Engineer: The target is bacterial molybdenum cofactor biosynthesis protein E.

Target sequence: MYIEITGRPISLEDVLEKLDMRGLGGLVTFAGVARPTDAQGRPLSHLEYEAYTEMAYAEIEKLCREIEHRWGVTQIAVLHRVGRVEIGQPSVIIAVASTHRAEAFAACRYAIDTLKERVPIWKKEVPLLSKAPTLGV

Starting minibinder: MKKIRFFDKDGNEMDDPSNDIEKAIERGAKTIRVYFEDGSTMEINVGKMSEEALEAVVKPLKKLQKELQ

Predicted complex (target, then binder):
């Protein structure tokens, strides 16, 4: 397993480099990408992620051990950003490699769903501040 | 901090007249959303956090709430 919580930009290429695919036939990835609007449609400037880093690391490690127990999957990479994340940049990338695709899909889905519910990493949505438009009239 | 709101597992806002974070969690809050004076918002998913993780997150939120008073 590979776990990283970092202030630096993350990419799918960086995540895939952490996996050993030898003898494995399934690869599933998830990327959580910063969207330009919040749930109410308000435009956002960026996201800011915060974490209790040591506790977050320990919780992600526990999550990866659960996945190994349930599906026999050991080739797992979880990279999460902290700090400022620009619109369009990934804030989290998870990659899972397994012998067959069914385990990879199940494990990757469980990983992201459980991470969002259990791990002490949270986001701040910063609005795009705009001046009141002038009509030019 | 300007306002704090609580949401259940279905994303529906919970009725919380006291703004008591611990009581809202006991009543089934899964998401806490904090609204700041600059218009930014913070979203914290607490639904399956360990007791230790939850305590670590709730403590600074309670401090921010006191600063509103």
């Amino acid at each position: 397993m590979y776990i990283e919580i970092t202030g630096r930009p993350i990419s799918l290429e960086d995540v895939l480099e952490k996996l050993d695919m030898r003898g494995l036939g399934g690869l599933v990835t998830f990327a959580g990408v910063a969207r330009p609007t919040d749930a109410q449609g308000r435009p956002l400037s960026h996201l800011e992620y915060e974490a209790y880093t040591e506790m977050a690391y320990a919780e992600i490690e526990k999550l990866c051990r659960e996945i190994e127990h349930r599906w026999g999957v050991t080739q797992i990479a979880v990279l999460h950003r902290v700090g400022r994340v620009e619109i369009g940049q990934p804030s989290v990338i998870i990659a899972v490699a397994s012998t067959h695709r069914a385990e990879a899909f199940a494990a990757c889905r469980y990983a992201i769903d459980t991470l969002k519910e259990r791990v002490p990493i949270w986001k701040k949505e910063v609005p795009l501040l705009s001046k009141a438009p002038t009509l030019g009239v | 901090m300007k306002k704090i709101r609580f949401f259940d597992k279905d994303g529906n806002e919970m009725d919380d007249p006291s703004n008591d974070i611990e009581k809202a969690i006991e009543r089934g809050a899964k998401t806490i959303r904090v609204y700041f004076e600059d218009g930014s918002t913070m979203e914290i998913n607490v639904g399956k956090m360990s007791e230790e993780a939850l305590e670590a997150v709730v403590k600074p939120l309670k401090k921010l709430q006191k600063e509103l008073q």

All structures and effects on binding here are computed predictions, not measurements.

True or false: compared with the starting design, F36D changes binding very little.

Analyst: False; predicted binding deteriorates. Phe36, on the binder's second strand, rests against target Lys124, whereas aspartate finds no stable contact. A ring against the lysine's hydrocarbon stem seems more useful than an opposite charge. The start remains the working design.

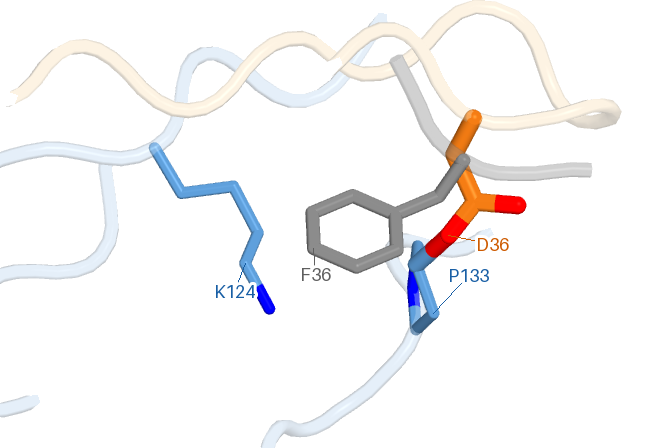
F36D near target Lys124 and Pro133, with the old side chain gray, the new one orange and target residues blue. These views use one predicted model apiece and draw its polar contacts as dashes; the text counts only contacts that most of the models share.

Engineer: Identify the impact of M42Y.

Analyst: Predicted binding strength decreases. Met42, on the binder's third strand, lies against target Trp122. Tyrosine keeps that contact, reaches target Lys124 and hydrogen-bonds to target Glu50, so the contacts don't explain the loss.

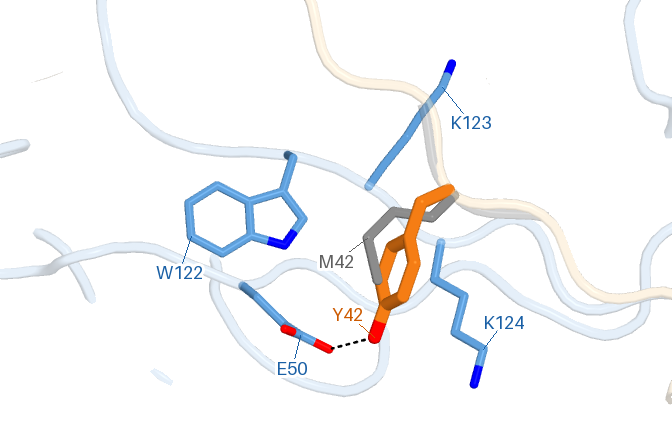
M42Y with target Glu50, Trp122, Lys123 and Lys124.

Engineer: What happens in the variant with S40F and E52R?

Analyst: Binding is expected to drop. On the third strand, Phe40 keeps serine's contact with target Val126 but loses Lys124. In the second helix, Arg52 meets target Met55 as glutamate did. Binder Asn45 also loses its hydrogen bond to target Lys116's backbone. Neither substitution can be blamed alone.

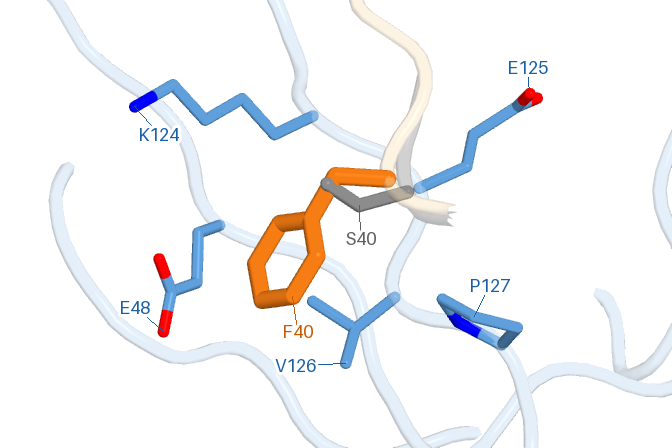
S40F with target Glu48 and Lys124 through Pro127.

Engineer: Can V46I with A53V be regarded as beneficial?

Analyst: Yes, the pair is predicted to help, and both enter the working design. Binder loop position 46 only grazes target Glu117 either way. In the second helix, Val53 keeps alanine's contact with target Pro120 and adds Met55 and Glu59, though binder Val57 leaves target Trp122. Fuller packing by Val53 is a plausible cause, but neither substitution is tested alone.

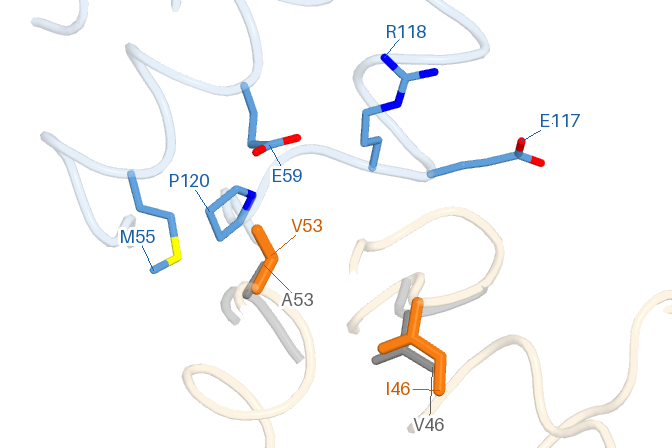
A53V and V46I with target Met55, Glu59, Glu117, Arg118 and Pro120.

Engineer: Is the M49R variant predicted to be the better binder?

Analyst: No, predicted far worse. The binder's loop Met49 lies along target Arg118, which the new arginine hardly reaches, perhaps because like charges repel. Binder Lys48 also loses its backbone hydrogen bond with target Glu117, and binder Val57 leaves target Tyr52.

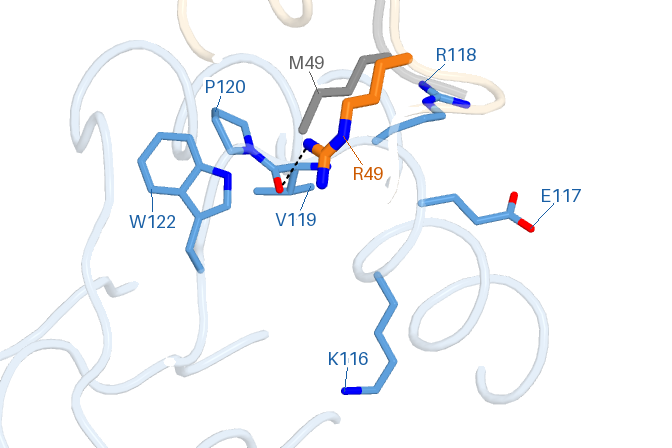
M49R with target Lys116 through Pro120 and Trp122.

Engineer: True or false: R27K changes binding very little.

Analyst: True, as modelled. Neither residue at this site in the binder's first helix holds a target contact. The working design keeps arginine.

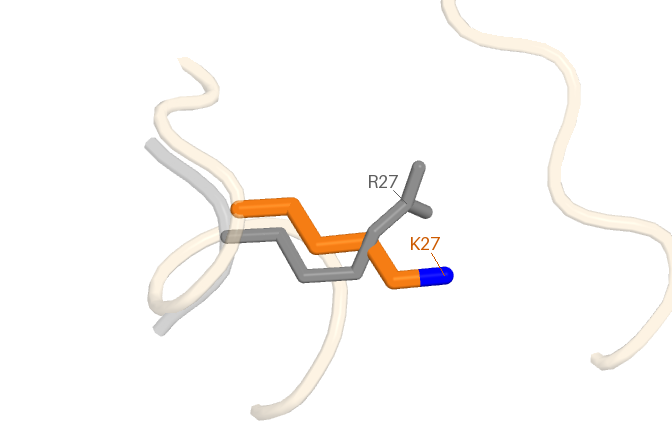
R27K, with no target residue close enough to draw.

Engineer: Identify the impact of T41S with E52Q.

Analyst: Predicted binding is essentially unaffected, and neither is kept. On the third strand, Ser41 retains backbone pairing with target Glu125 but loses threonine's additional hydrogen bond to it. Binder position 52 skims target Met55 either way, and binder Asn45 loses its bond to target Lys116. Those lost bonds appear dispensable here.

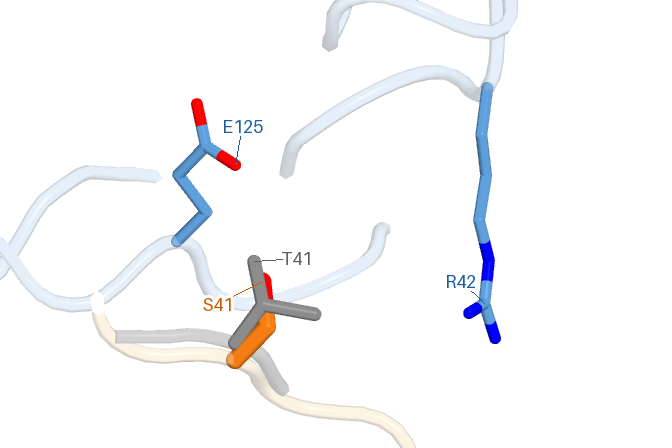
T41S with target Arg42 and Glu125.

Engineer: What happens with I44M and M49Q together?

Analyst: Computed binding falls sharply. Strand position 44 still meets target Trp122, and loop position 49 still meets target Arg118. However, binder Thr41, Lys48 and Val57 respectively lose a hydrogen bond to target Glu125, backbone pairing with Glu117 and packing against Tyr52. The resemblance to M49R suggests the loop needs hydrophobic Met49, though I44M may contribute.

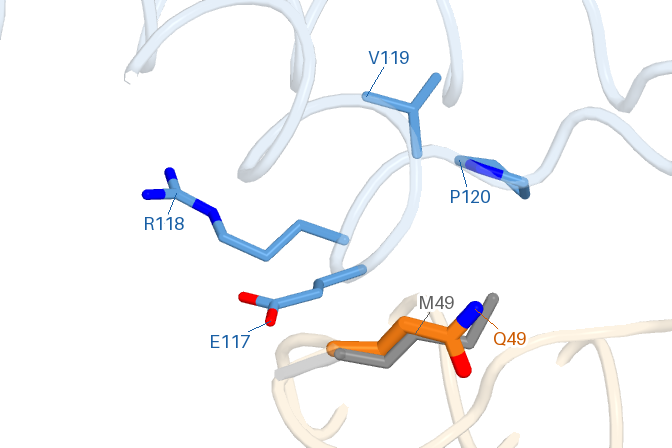
M49Q with target Glu117 through Pro120.

Engineer: Can S40L with K48V be considered beneficial?

Analyst: No, it is predicted to be detrimental. Binder Leu40 still touches target Lys124 and Val126. In the loop, Val48 preserves packing and backbone pairing with target Glu117 but cannot form lysine's salt bridge. Binder Phe36 also leaves target Lys124. Either loss could matter.

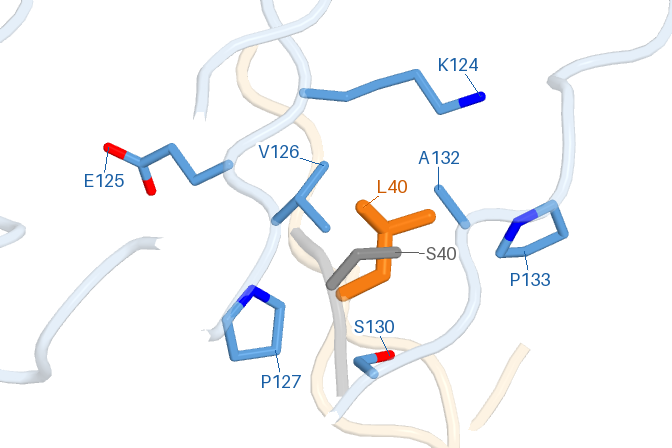
S40L with target Lys124 through Pro127, Ser130, Ala132 and Pro133.

Engineer: Is the variant with D38W and M42E predicted to bind better?

Analyst: No, predicted far worse, and it cannot be placed reliably on the target. Beforehand, loop residue Asp38 only brushes target Pro127 and Leu129, while Met42 sits against target Trp122. A charge beside that ring may be costly, but the substitutions' effects can't be separated.

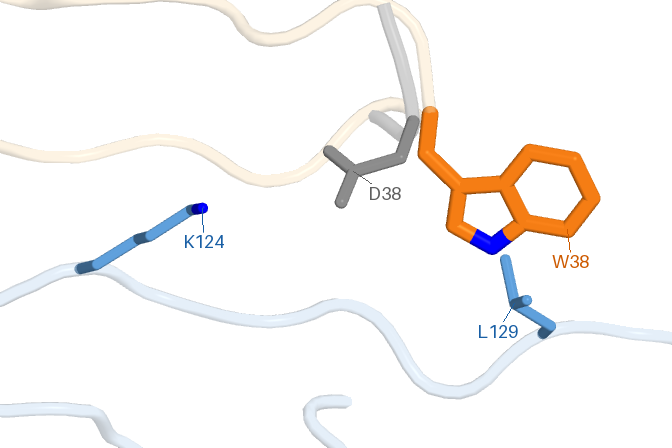
D38W, laid onto the earlier design's pose, with target Lys124 and Leu129.

Engineer: True or false: G39Q makes little difference to binding.

Analyst: True, by prediction. This third-strand position hydrogen-bonds to target Arg42 through its backbone, which glutamine can also do. Glycine stays.

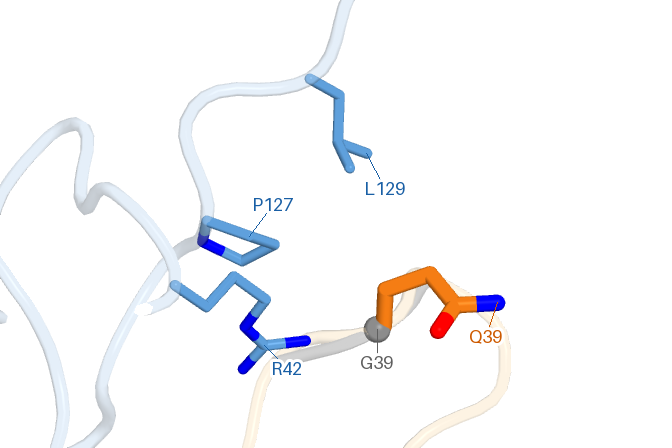
G39Q with target Arg42, Pro127 and Leu129.

Engineer: Identify the impact of E43D.

Analyst: Modelled binding is about the same, so Glu43 stays on the third strand. The shorter aspartate loses backbone pairing with target Lys123, only skimming it and Trp122, and binder Thr41 loses a hydrogen bond to target Glu125. New packing between binder Met42 and target Lys124 may compensate.

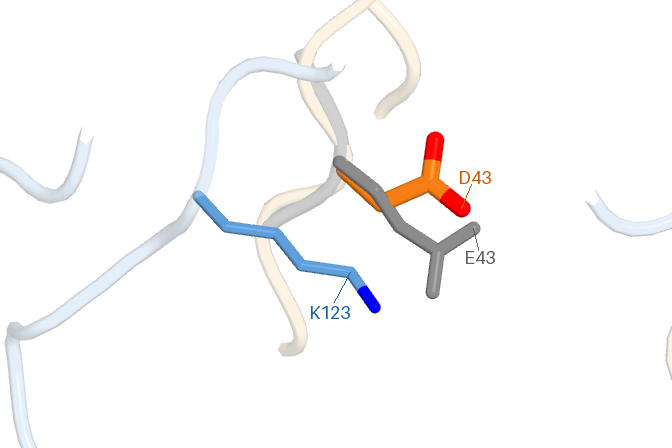
E43D with target Lys123.

Engineer: What happens when T41S comes with V57A?

Analyst: Predicted binding goes down. Ser41 again keeps only its backbone bond to target Glu125. In the second helix, position 57 trades target Tyr52 for Trp122, while binder Gly39, Glu43 and Lys48 lose backbone hydrogen bonds to the target. Since T41S is tolerated alongside E52Q, shrinking Val57 is the likelier cause.

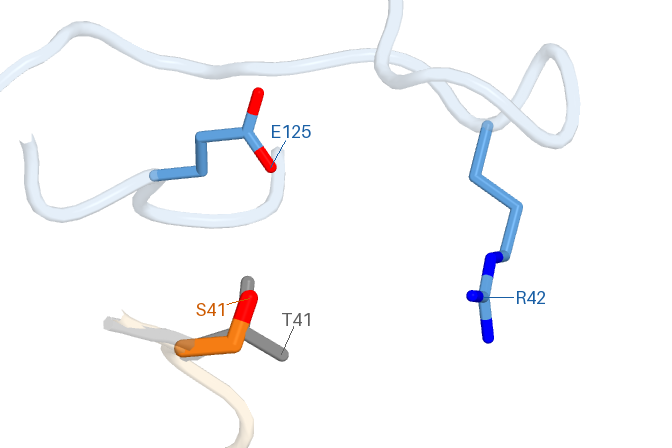
T41S with target Arg42 and Glu125.

Engineer: Can T41I be regarded as beneficial?

Analyst: Yes, predicted binding improves, and Ile41 joins the working design. It keeps backbone pairing with target Glu125 and gives up threonine's side-chain hydrogen bond. The contacts don't explain the gain, though isoleucine's branched, hydrophobic side chain may steady the strand.

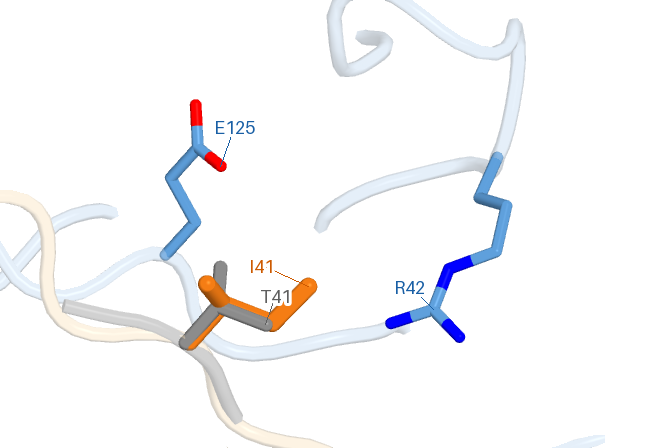
T41I with target Arg42 and Glu125.

Engineer: Is the V53E variant predicted to be the better binder?

Analyst: No, predicted far worse, with no trustworthy bound arrangement. Binder Val53 nestles among target Met55, Glu59 and Pro120. Glutamate would probably put a charge against nonpolar groups and beside another acid.

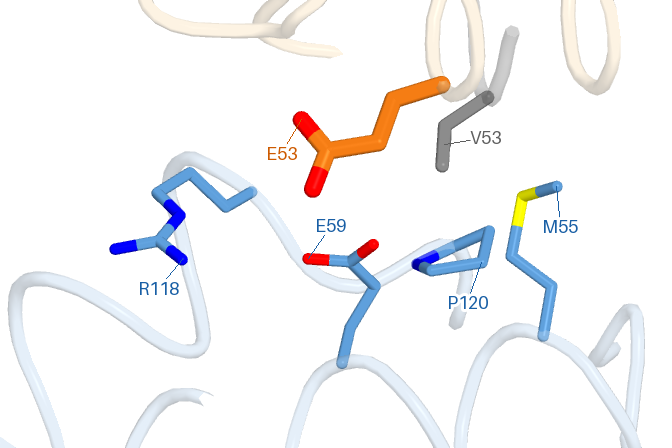
V53E with target Met55, Glu59, Arg118 and Pro120.

Engineer: True or false: F36H changes binding very little.

Analyst: True, as computed. Histidine preserves the packing against target Lys124, and binder Arg33 gains a salt bridge with target Glu125. Together with F36D, this suggests a ring is what counts here. Phenylalanine stays.

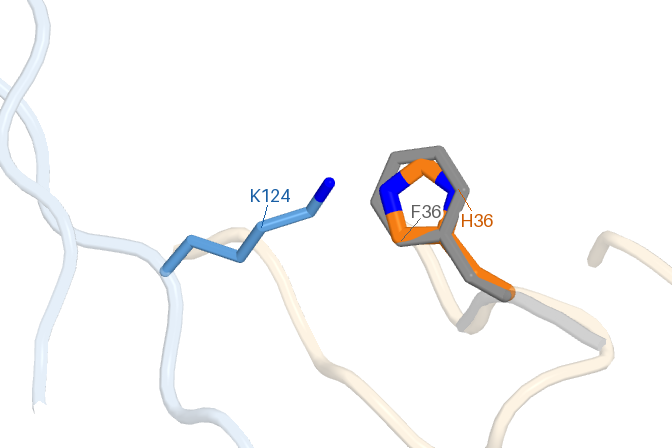
F36H with target Lys124.

Engineer: Identify the impact of P60M.

Analyst: Predicted binding strength increases, and the working design takes Met60. In the binder's second helix, proline scarcely reaches target Tyr52, whereas methionine settles against target Trp122. Its flexible, nonpolar side chain suits an aromatic surface, and removing proline may also help the helix.

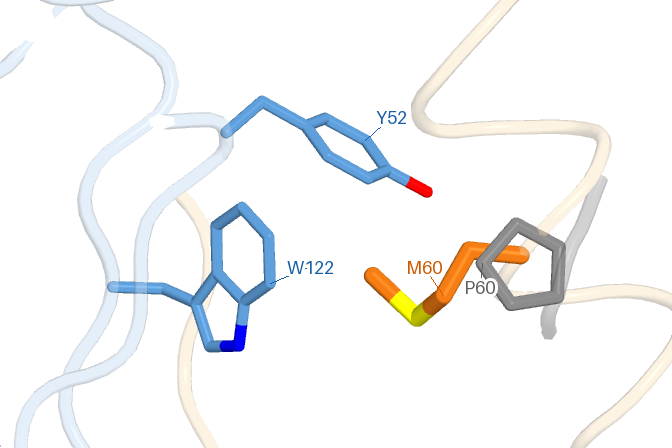
P60M with target Tyr52 and Trp122.

Engineer: What happens with R27K on this working design?

Analyst: Binding is expected to stay put. Again, neither side chain makes lasting contact with the target, and arginine remains.

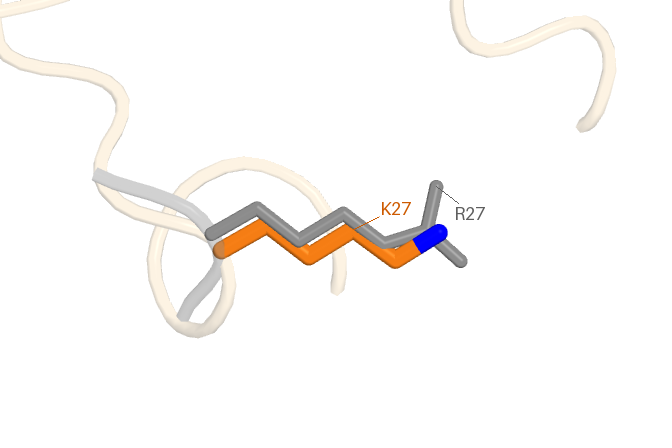
R27K, with no target residue near enough to show.

Engineer: Which design comes out best overall?

Analyst: The one carrying T41I, V46I, A53V and P60M. It is predicted to bind far better than the start, with a confidently modelled interface.

Final sequence: MKKIRFFDKDGNEMDDPSNDIEKAIERGAKTIRVYFEDGSIMEINIGKMSEEVLEAVVKMLKKLQKELQ

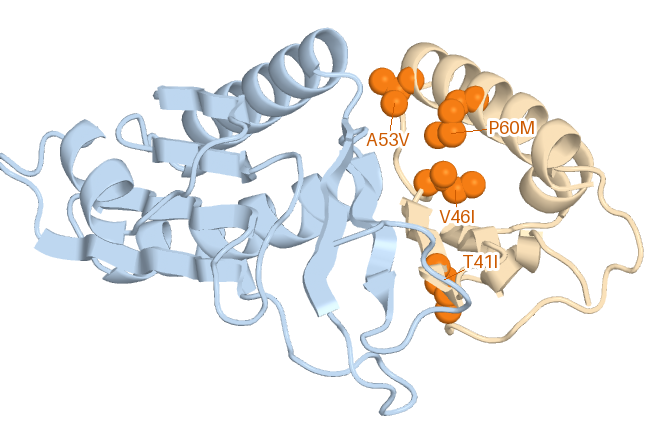
The final complex, with the target pale blue, the binder pale orange and side chains that differ from the start as orange spheres.

Engineer: What does this target want from a binder?

Analyst: The predictions favor a strand whose positions 41 and 43 pair backbone to backbone with target Glu125 and Lys123, with isoleucine preferred at 41. They favor nonpolar side chains around target Trp122, supplied by binder Met42, Ile44 and Met60, and a ring at binder position 36 against target Lys124. In the binder's loop, they favor positive Lys48 beside target Glu117 and hydrophobic Met49 along target Arg118. In its helix, compact, nonpolar Val53 suits the patch at target Pro120, and Val57 seems worth keeping.

They argue against acids at binder positions 36 and 53, and possibly 42, as well as tyrosine at 42 and arginine or perhaps glutamine at 49. Bulky residues at 40 are suspect, though they appear only alongside other substitutions. Extra hydrogen bonds alone are a poor guide to predicted binding here.